# Reading mutations in an antibody against RepB

The starting design is an antibody Fv modelled against a helix and nearby loops of plasmid replication protein RepB, from Gammaproteobacteria.

Target sequence, possibly one domain of the protein: MEIRILRELYHEGLLKKASVVPAPMEQDRWLLVFERLNGAQEKITRARTDQEKVYKRINGALVDAREIGFKSVTVEFQ

Starting design: VH: EVQLQQSGAELVKPGASVKISCKASGYTYTDYAMNWVKQSRGKSLEWIGYIDHLIGSTNYNQRFKGKATLTVDKSSSTAYIQLNSLTSEDSAVYYCARVEITGNIISVYWGQGTSVTVSS VL: DIVMTQTTSSLSASLGDRVTISCRASQDVKNRLNWYQQKPDGTVKLLLYYADNLESGVPSRFSGSGSGTDYSLTISNLEPEDIATYYCQQKNSHPKTFGGGTKLEIK

The predicted pose of the binder on its target:
């Protein structure tokens, strides 16, 4: 899901949690994952390509979560 | 396709309360927010607030706190707005507007509107 | 609150014309702006979201543009069904706010 649409989800009160998790099969890489009220997961994708955004550093994921509107983020380590 | 059916027109006296329903026909396969909007005669639309359909969390326009109370009944797929201590300023058409967001698509479904007339 | 201003409250145009409806925000709304159509019978529908994204089923003769504080809705090749009042709405900050509306009439 594009970051601008995730912000719309947040603004409608439909996102309850943002988490930074290890990217599968990629050492020292991270994903940013959002949980909807119904428990479904959303991931940020690159504009126009629908490729999941993979972060080289946790700080990049935190900047994006803050842009969406989150005031706190859970980080999960391997 | 989701269709929203609102309850019928209300004619009420000042100081009374009114409760408007907004019932969905069709199935719900995603979470959604039910927004409420006021339109006074000859005026623009005013956002009252929203309520989510699962946990009932609300967000109110400060101008409507104490005036409006939003609730949901998940078992009947019905959302409600209650308007308290009615005055002539509350005479308007009230709309429900359901917001669904899936796959980078925003969908907004509107009810037909409910006219509330407060007469002295 | 962010004030949304539609300076034109009504306009008349002929069938087949191209019209542009303006909407100005009192501060930057970062393209978080919707356009709604309200028919004379009171029926409301979303036309555009995020300033320029067409809602499903909306004819391509509707388009949106703008950024920052200045936004526009353009309707090309006016048809009789386009008789309506058009509202902008910002969703960038709480509370969500609407413009005053622009009533479109066909001559």
């Amino acid at each position: 899901m594009e970051i601008r649409i995730l912000r719309e989800l947040y603004h409608e009160g439909l996102l309850k949690k943002a988490s930074v998790v290890p990217a599968p099969m990629e050492q020292d890489r991270w994903l940013l994952v959002f949980e909807r009220l119904n428990g479904a997961q959303e991931k940020i994708t690159r504009a126009r390509t629908d490729q999941e955004k993979v972060y080289k550093r946790i700080n990049g994921a935190l900047v994006d979560a803050r842009e969406i509107g989150f005031k706190s983020v859970t980080v999960e380590f391997q | 396709e989701v269709q929203l059916q609102q309850s019928g027109a209300e004619l009420v006296k000042p100081g009374a309360s009114v409760k408007i329903s907004c019932k969905a026909s069709g199935y719900t396969y995603t979470d959604y927010a039910m927004n409420w909007v006021k339109q006074s005669r000859g005026k623009s639309l005013e956002w009252i607030g929203y309520i989510d359909h699962l946990i009932g969390s609300t967000n109110y326009n400060q101008r409507f706190k104490g005036k409006a109370t939003l609730t949901v009944d998940k078992s009947s797929s019905t959302a409600y707005i209650q308007l308290n201590s009615l005055t002539s300023e509350d005479s308007a058409v009230y709309y429900c507007a359901r917001v669904e967001i899936t796959g980078n698509i925003i969908s907004v479904y509107w009810g037909q509107g409910t006219s509330v007339t407060v007469s002295s | 609150d962010i004030v949304m201003t539609q300076t034109t409250s009504s306009l008349s145009a002929s069938l087949g014309d191209r019209v542009t409806i303006s909407c100005r925000a009192s501060q930057d709304v970062k393209n978080r702006l919707n356009w709604y159509q309200q028919k004379p019978d009171g029926t409301v529908k979303l036309l555009l979201y995020y300033a320029d994204n067409l809602e499903s089923g909306v004819p391509s003769r509707f388009s949106g543009s703008g950024s920052g504080t200045d936004y526009s809705l353009t309707i090309s090749n006016l048809e009789p069904e386009d008789i309506a009042t058009y509202y902008c709405q910002q969703k960038n900050s709480h509370p969500k706010t609407f413009g005053g509306g622009t009533k479109l009439e066909i001559k």

Numbering runs sequentially along each chain. Antibody residues are marked VH or VL, and unmarked residues belong to RepB. All structures, and every judgment of whether a mutation helps, harms or preserves binding, are computed rather than measured.

CDR-H3 lies along the helix, touching Ile5, Glu8 and Leu9, while the VL loops meet Arg4, Arg7, Glu8 and Glu12. CDR-H1 and CDR-H2 cover the stretch from Glu12 to Leu14, along with Arg36 on a strand and the loop residues Leu37 and Asn38. This design is the current lead as we begin.

## VH D31E + VH Y32R + VH Y50F + VL R32N

What happens when CDR-H1, CDR-H2 and CDR-L1 change together? Predicted affinity is far lower, and the model cannot place this variant reliably. In the lead, VH Asp31 pairs with Arg36, VH Tyr32 grazes Leu14, VH Tyr50 hydrogen-bonds to the backbone of His11 and Gly13, and VL Arg32 sits near the like-charged Arg7. Lengthening the acid or removing the tyrosine hydroxyl could be costly, but the effects cannot be separated.

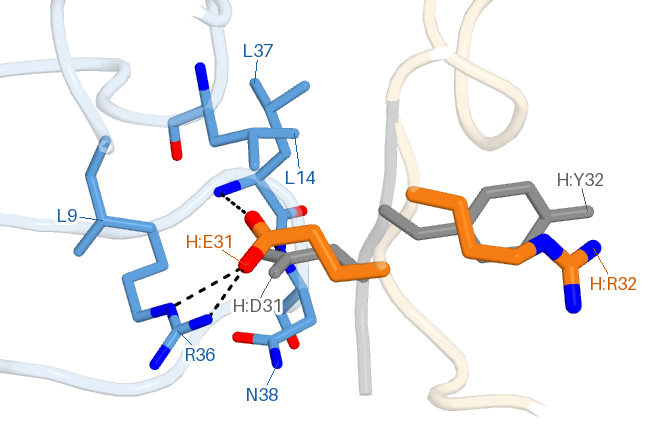
VH D31E + VH Y32R near Arg36, Leu37 and Asn38, with old side chains gray, new ones orange and target residues blue. In every panel, a dashed line is a polar contact in that particular model; the description keeps to bonds found in a majority of the models.

## VH I55N + VL K91L

How about a polar residue in CDR-H2 and a greasy one in CDR-L3? The pair is predicted to be neutral, so the lead stays. VH Asn55 rests against Leu37, which the isoleucine only brushed. VL Leu91 gives up the lysine's salt bridges to Glu8 and Glu12. Either gain and loss cancel, or neither matters much.

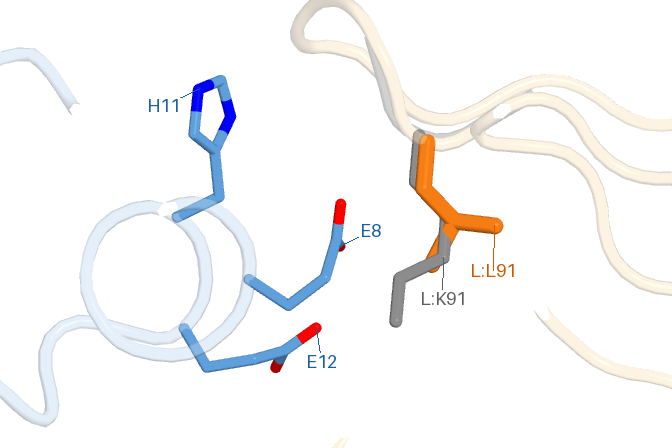
VL K91L beside Glu8, His11 and Glu12.

## VH V99R + VL N53Y + VL K91G + VL H94P

What comes of changing CDR-H3 along with two VL loops? The variant is much less likely to bind, by the model. VH Arg99 adds salt bridges to Glu8 and Glu12 where valine simply touched Glu12, and VL Tyr53 keeps a hydrogen bond to Arg4. However, VL Gly91 and VL Pro94 have no lasting target contact, and VL Asn92 loses its backbone bond to Arg7. Glycine and proline may unsettle CDR-L3, and new salt bridges are no guarantee of a gain.

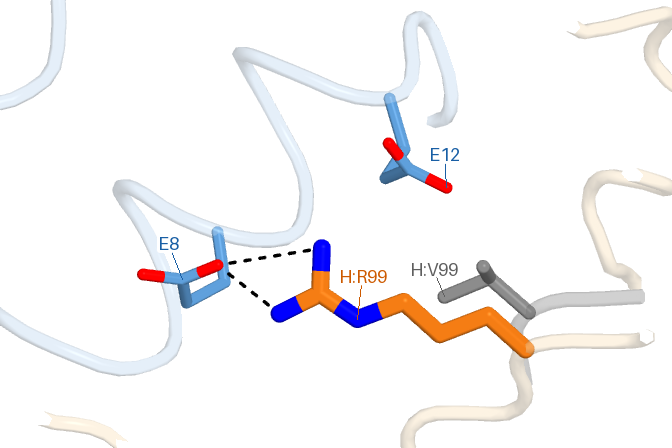
VH V99R with Glu8 and Glu12.

## VH A33P + VH Y50R + VH D52N + VH I55T

How does the design take a reworking of CDR-H1 and CDR-H2? The set is predicted to be strongly deleterious. VH Pro33 contacts Leu14 where alanine met Glu12, and VH Arg50 lacks the tyrosine's hold on Gly13. VH Asn52 loosens contact with Leu37, and VH Thr55 stays peripheral. Hydrogen bonds from VH Asn35 to Glu12 and from VH Asp31 to Asn38 also vanish, suggesting a disturbance that spreads to neighbors.

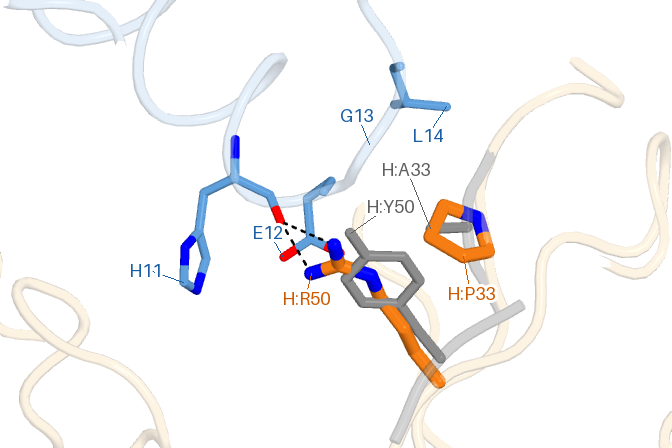
VH Y50R + VH A33P around His11, Glu12, Gly13 and Leu14.

## VH D31N

What does exchanging an acid for its amide do in CDR-H1? Predicted affinity falls sharply. VH Asp31 formed a salt bridge with Arg36 and hydrogen bonds to the backbone of Leu37 and Asn38, whereas the asparagine merely leans on Asn38. A new bond from VH Tyr29 to Asn38 does not compensate. Since the shape hardly changes, the charged carboxylate is probably what counts.

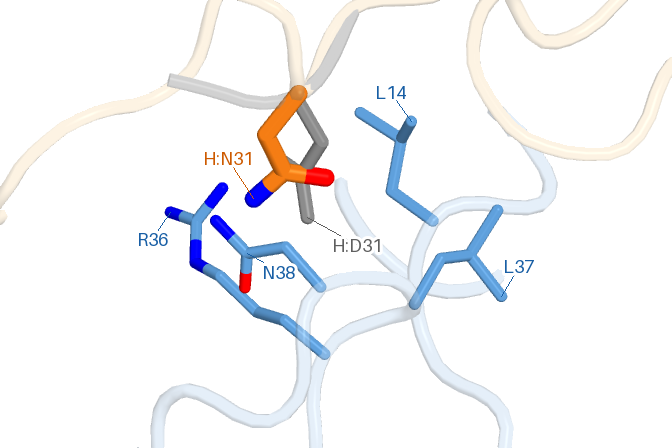
VH D31N among Leu14, Arg36, Leu37 and Asn38.

## VH N104H

And a histidine in CDR-H3? It is predicted to be damaging. VH Asn104 nestled against Glu2 and Ile5 and hydrogen-bonded to the Glu2 backbone. Histidine only skims Ile5, and the VL Asn92 bond to Arg7 also goes. The ring can form hydrogen bonds, but apparently not with the geometry needed here.

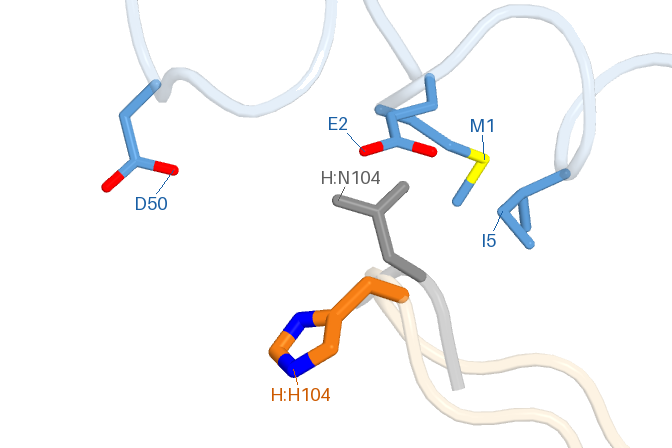
VH N104H near Met1, Glu2 and Ile5.

## VH I55N + VL N53T

How do these mutations in CDR-H2 and CDR-L2 fare? They are predicted to be beneficial, and the variant becomes the current lead. VH Asn55 again settles against Leu37, while VH Asp31 gains contact with Leu37 and VH Asp52 with Gly13. VL Thr53 gives up the asparagine's hydrogen bond to Arg4. A closer fit of the VH loops may help, but it also appeared in the neutral pairing with VL K91L, so neither mutation can claim the credit alone.

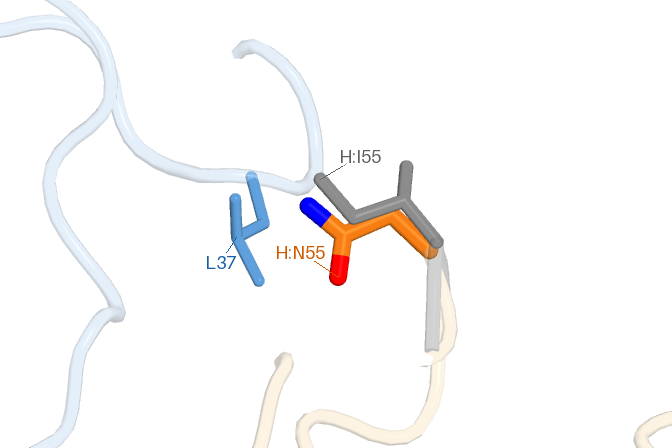
VH I55N next to Leu37.

## VH N55Q

What if that CDR-H2 amide grows by one carbon? The change is predicted to be tolerated, with no gain, and VH Asn55 stays. Glutamine only brushes Lys16 and Leu37. Elsewhere, VH Tyr50 and VL Tyr50 gain backbone bonds to His11 and Arg4 respectively, while VL His94 loses one to His11. Close contact between this position and Leu37 seems dispensable.

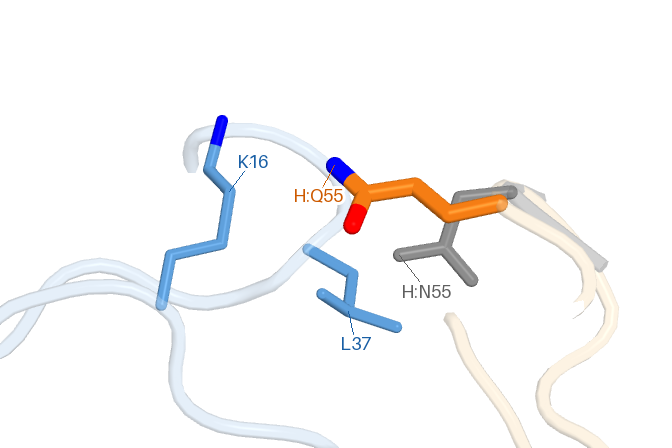
VH N55Q with Lys16 and Leu37.

## VL V29I

What does one more carbon do in CDR-L1? Predicted affinity is higher, and the current lead now carries VL Ile29. Neither valine nor isoleucine keeps contact with RepB, although VL Tyr50 gains a hydrogen bond to the Arg4 backbone. Isoleucine may support the VL loops differently, but direct contacts do not explain the result.

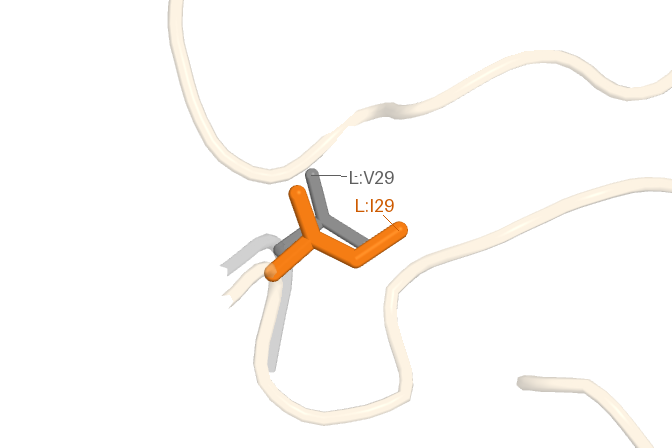
VL V29I, with no target residue close enough to be drawn.

## VH D31S + VH Y50W + VH I101F + VH G103D

Suppose all three VH loops change? The variant is far less likely to bind, by the model, which finds no dependable arrangement. Serine removes the charge facing Arg36, and tryptophan replaces the tyrosine bonded to Gly13. Phenylalanine adds bulk where VH Ile101 fitted against Glu8 and Leu9, and aspartate replaces a glycine near Met1. Any of these could contribute.

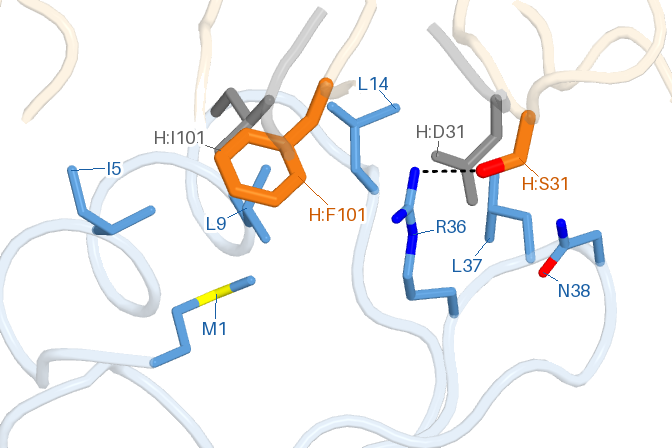
VH I101F + VH D31S near Ile5, Leu9, Leu14 and Arg36.

## VH N104A

How does an alanine fare in CDR-H3? It is predicted to be highly deleterious. The bond to the Glu2 backbone disappears, Ile5 is hardly reached, and VH Ile106 loses its own contact with Ile5. With both a larger and a smaller replacement scoring worse, VH Asn104 appears to supply the length and polarity that hold this loop to the start of the helix.

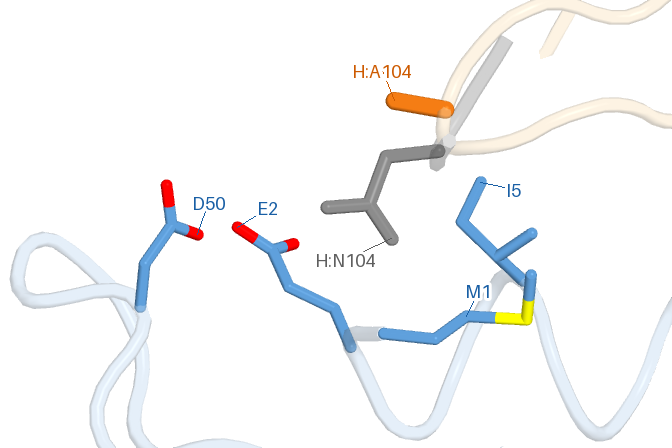
VH N104A near Met1, Glu2 and Ile5.

## VH T30W + VH D31S

What about two neighboring mutations in CDR-H1? Predicted affinity drops steeply. VH Trp30 lies against Arg36, which threonine scarcely reached, but VH Ser31 loses the salt bridge and backbone bonds, and VH Asn55 slips off Leu37. In line with VH D31N, an aromatic contact seems a poor substitute for the carboxylate.

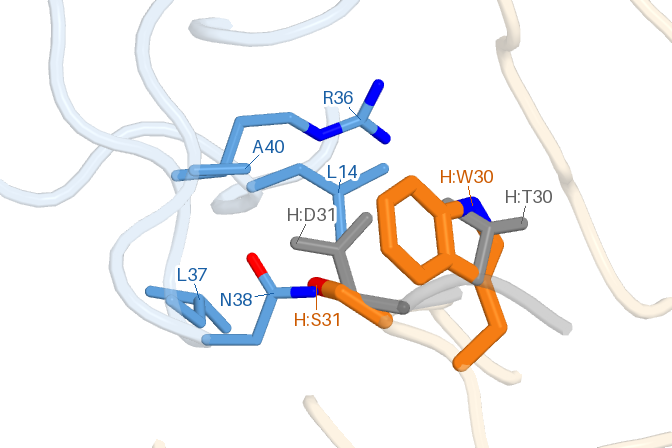
VH D31S + VH T30W around Arg36, Leu37 and Asn38.

## VH D31S + VH Y50W + VH I101D + VH N104L

What follows from this combination across the VH loops? It is predicted to be severely damaging, and no trustworthy complex emerges. The partners of Arg36 and Gly13 are again replaced. VH Asp101 would bring a negative charge near Glu8 and the nonpolar Leu9, while a leucine side chain cannot hydrogen-bond to Glu2. The blame cannot be apportioned.

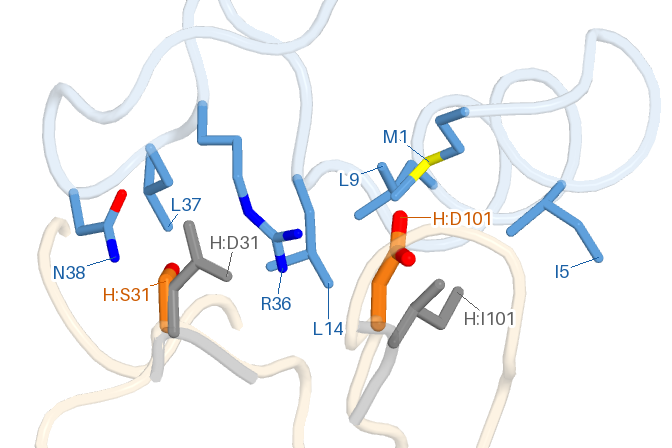
VH D31S + VH I101D laid onto the earlier design's pose, near Ile5, Leu9 and Arg36.

## VH D31Y + VH N35L + VH D52W + VH N55H

How do three rings and a leucine suit CDR-H1 and CDR-H2? Binding is much less likely, by the model, and the variant's placement is uncertain. The mutations remove the salt bridge from VH Asp31 to Arg36 and the hydrogen bond from VH Asn35 to Glu12. Tryptophan and histidine may also crowd Leu37, where smaller residues sat.

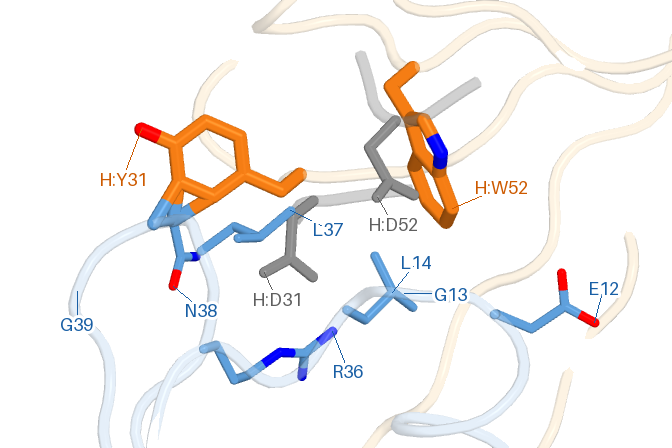
VH D31Y + VH D52W near Gly13, Leu14, Arg36 and Leu37.

## VH A33S + VH D52T + VL K91L + VL N92R

What results from altering CDR-H1, CDR-H2 and CDR-L3 together? The set is predicted to be advantageous and is carried forward. VH Ser33 adds a hydrogen bond to Glu12 while keeping alanine's contact, and VH Thr52 reaches Leu14 as well as Gly13 and Leu37.

VL Leu91 loses the salt bridge to Glu8 but bonds to His11 through its own backbone. VL Arg32 now pairs with Glu8 and releases Glu67, and VL His94 and VH Tyr50 gain bonds to His11. These gains plausibly outweigh the loss of backbone bonds between VL Asn92 and Arg7 and between VH Asp31 and Asn38, though no mutation is isolated.

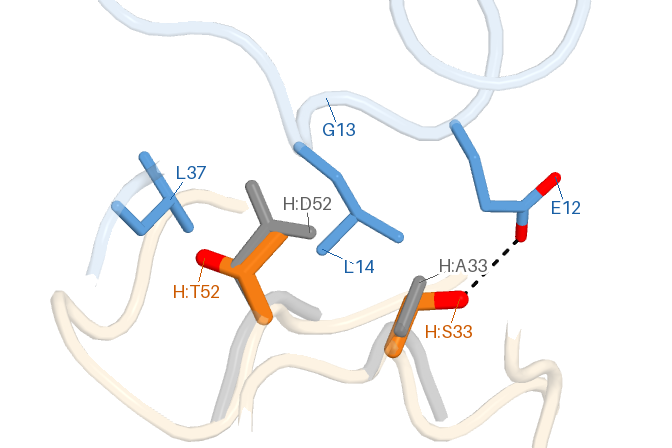
VH D52T + VH A33S with Glu12, Gly13, Leu14 and Leu37.

## What RepB asks of a binder

The best design overall carries VH A33S + VH D52T + VH I55N + VL V29I + VL N53T + VL K91L + VL N92R. Its interface is confidently modelled, and its predicted affinity is far higher than at the start.

Final design: VH: EVQLQQSGAELVKPGASVKISCKASGYTYTDYSMNWVKQSRGKSLEWIGYITHLNGSTNYNQRFKGKATLTVDKSSSTAYIQLNSLTSEDSAVYYCARVEITGNIISVYWGQGTSVTVSS VL: DIVMTQTTSSLSASLGDRVTISCRASQDIKNRLNWYQQKPDGTVKLLLYYADTLESGVPSRFSGSGSGTDYSLTISNLEPEDIATYYCQQLRSHPKTFGGGTKLEIK

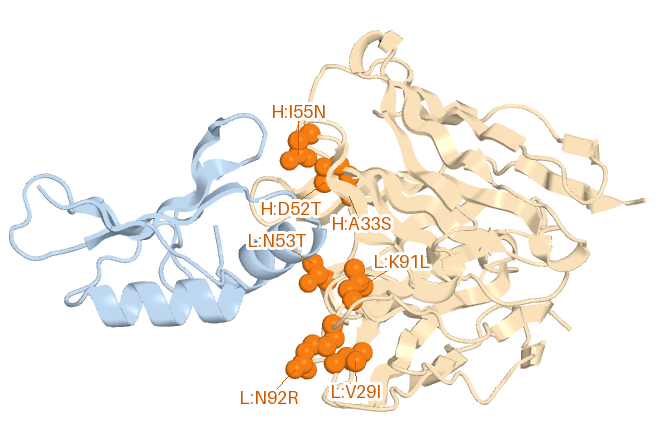
The whole final complex, with RepB pale blue, the antibody pale orange and side chains that differ from the start as orange spheres.

The predictions most clearly favor VH Asp31, a short acid facing Arg36, and VH Asn104, a compact amide at the Glu2 backbone. Every variant replacing either is predicted to bind less well, single mutations included.

Evidence from combined mutations favors polar partners for Glu12, namely VH Ser33 and VH Asn35, alongside the untested VL Lys96. It also favors VH Tyr50 against the His11 and Gly13 backbone, aliphatic VH Ile101 on the helix, and modest side chains such as VH Thr52 near Leu37. There is more freedom at VH position 55 and VL position 91, and VL Ile29 is favored without touching the target.

The predictions argue against giving up the two anchors and, less firmly, against crowding the VH loops with rings or putting glycine and proline into CDR-L3. They favor small adjustments around Glu12 and His11 that keep both anchors in place.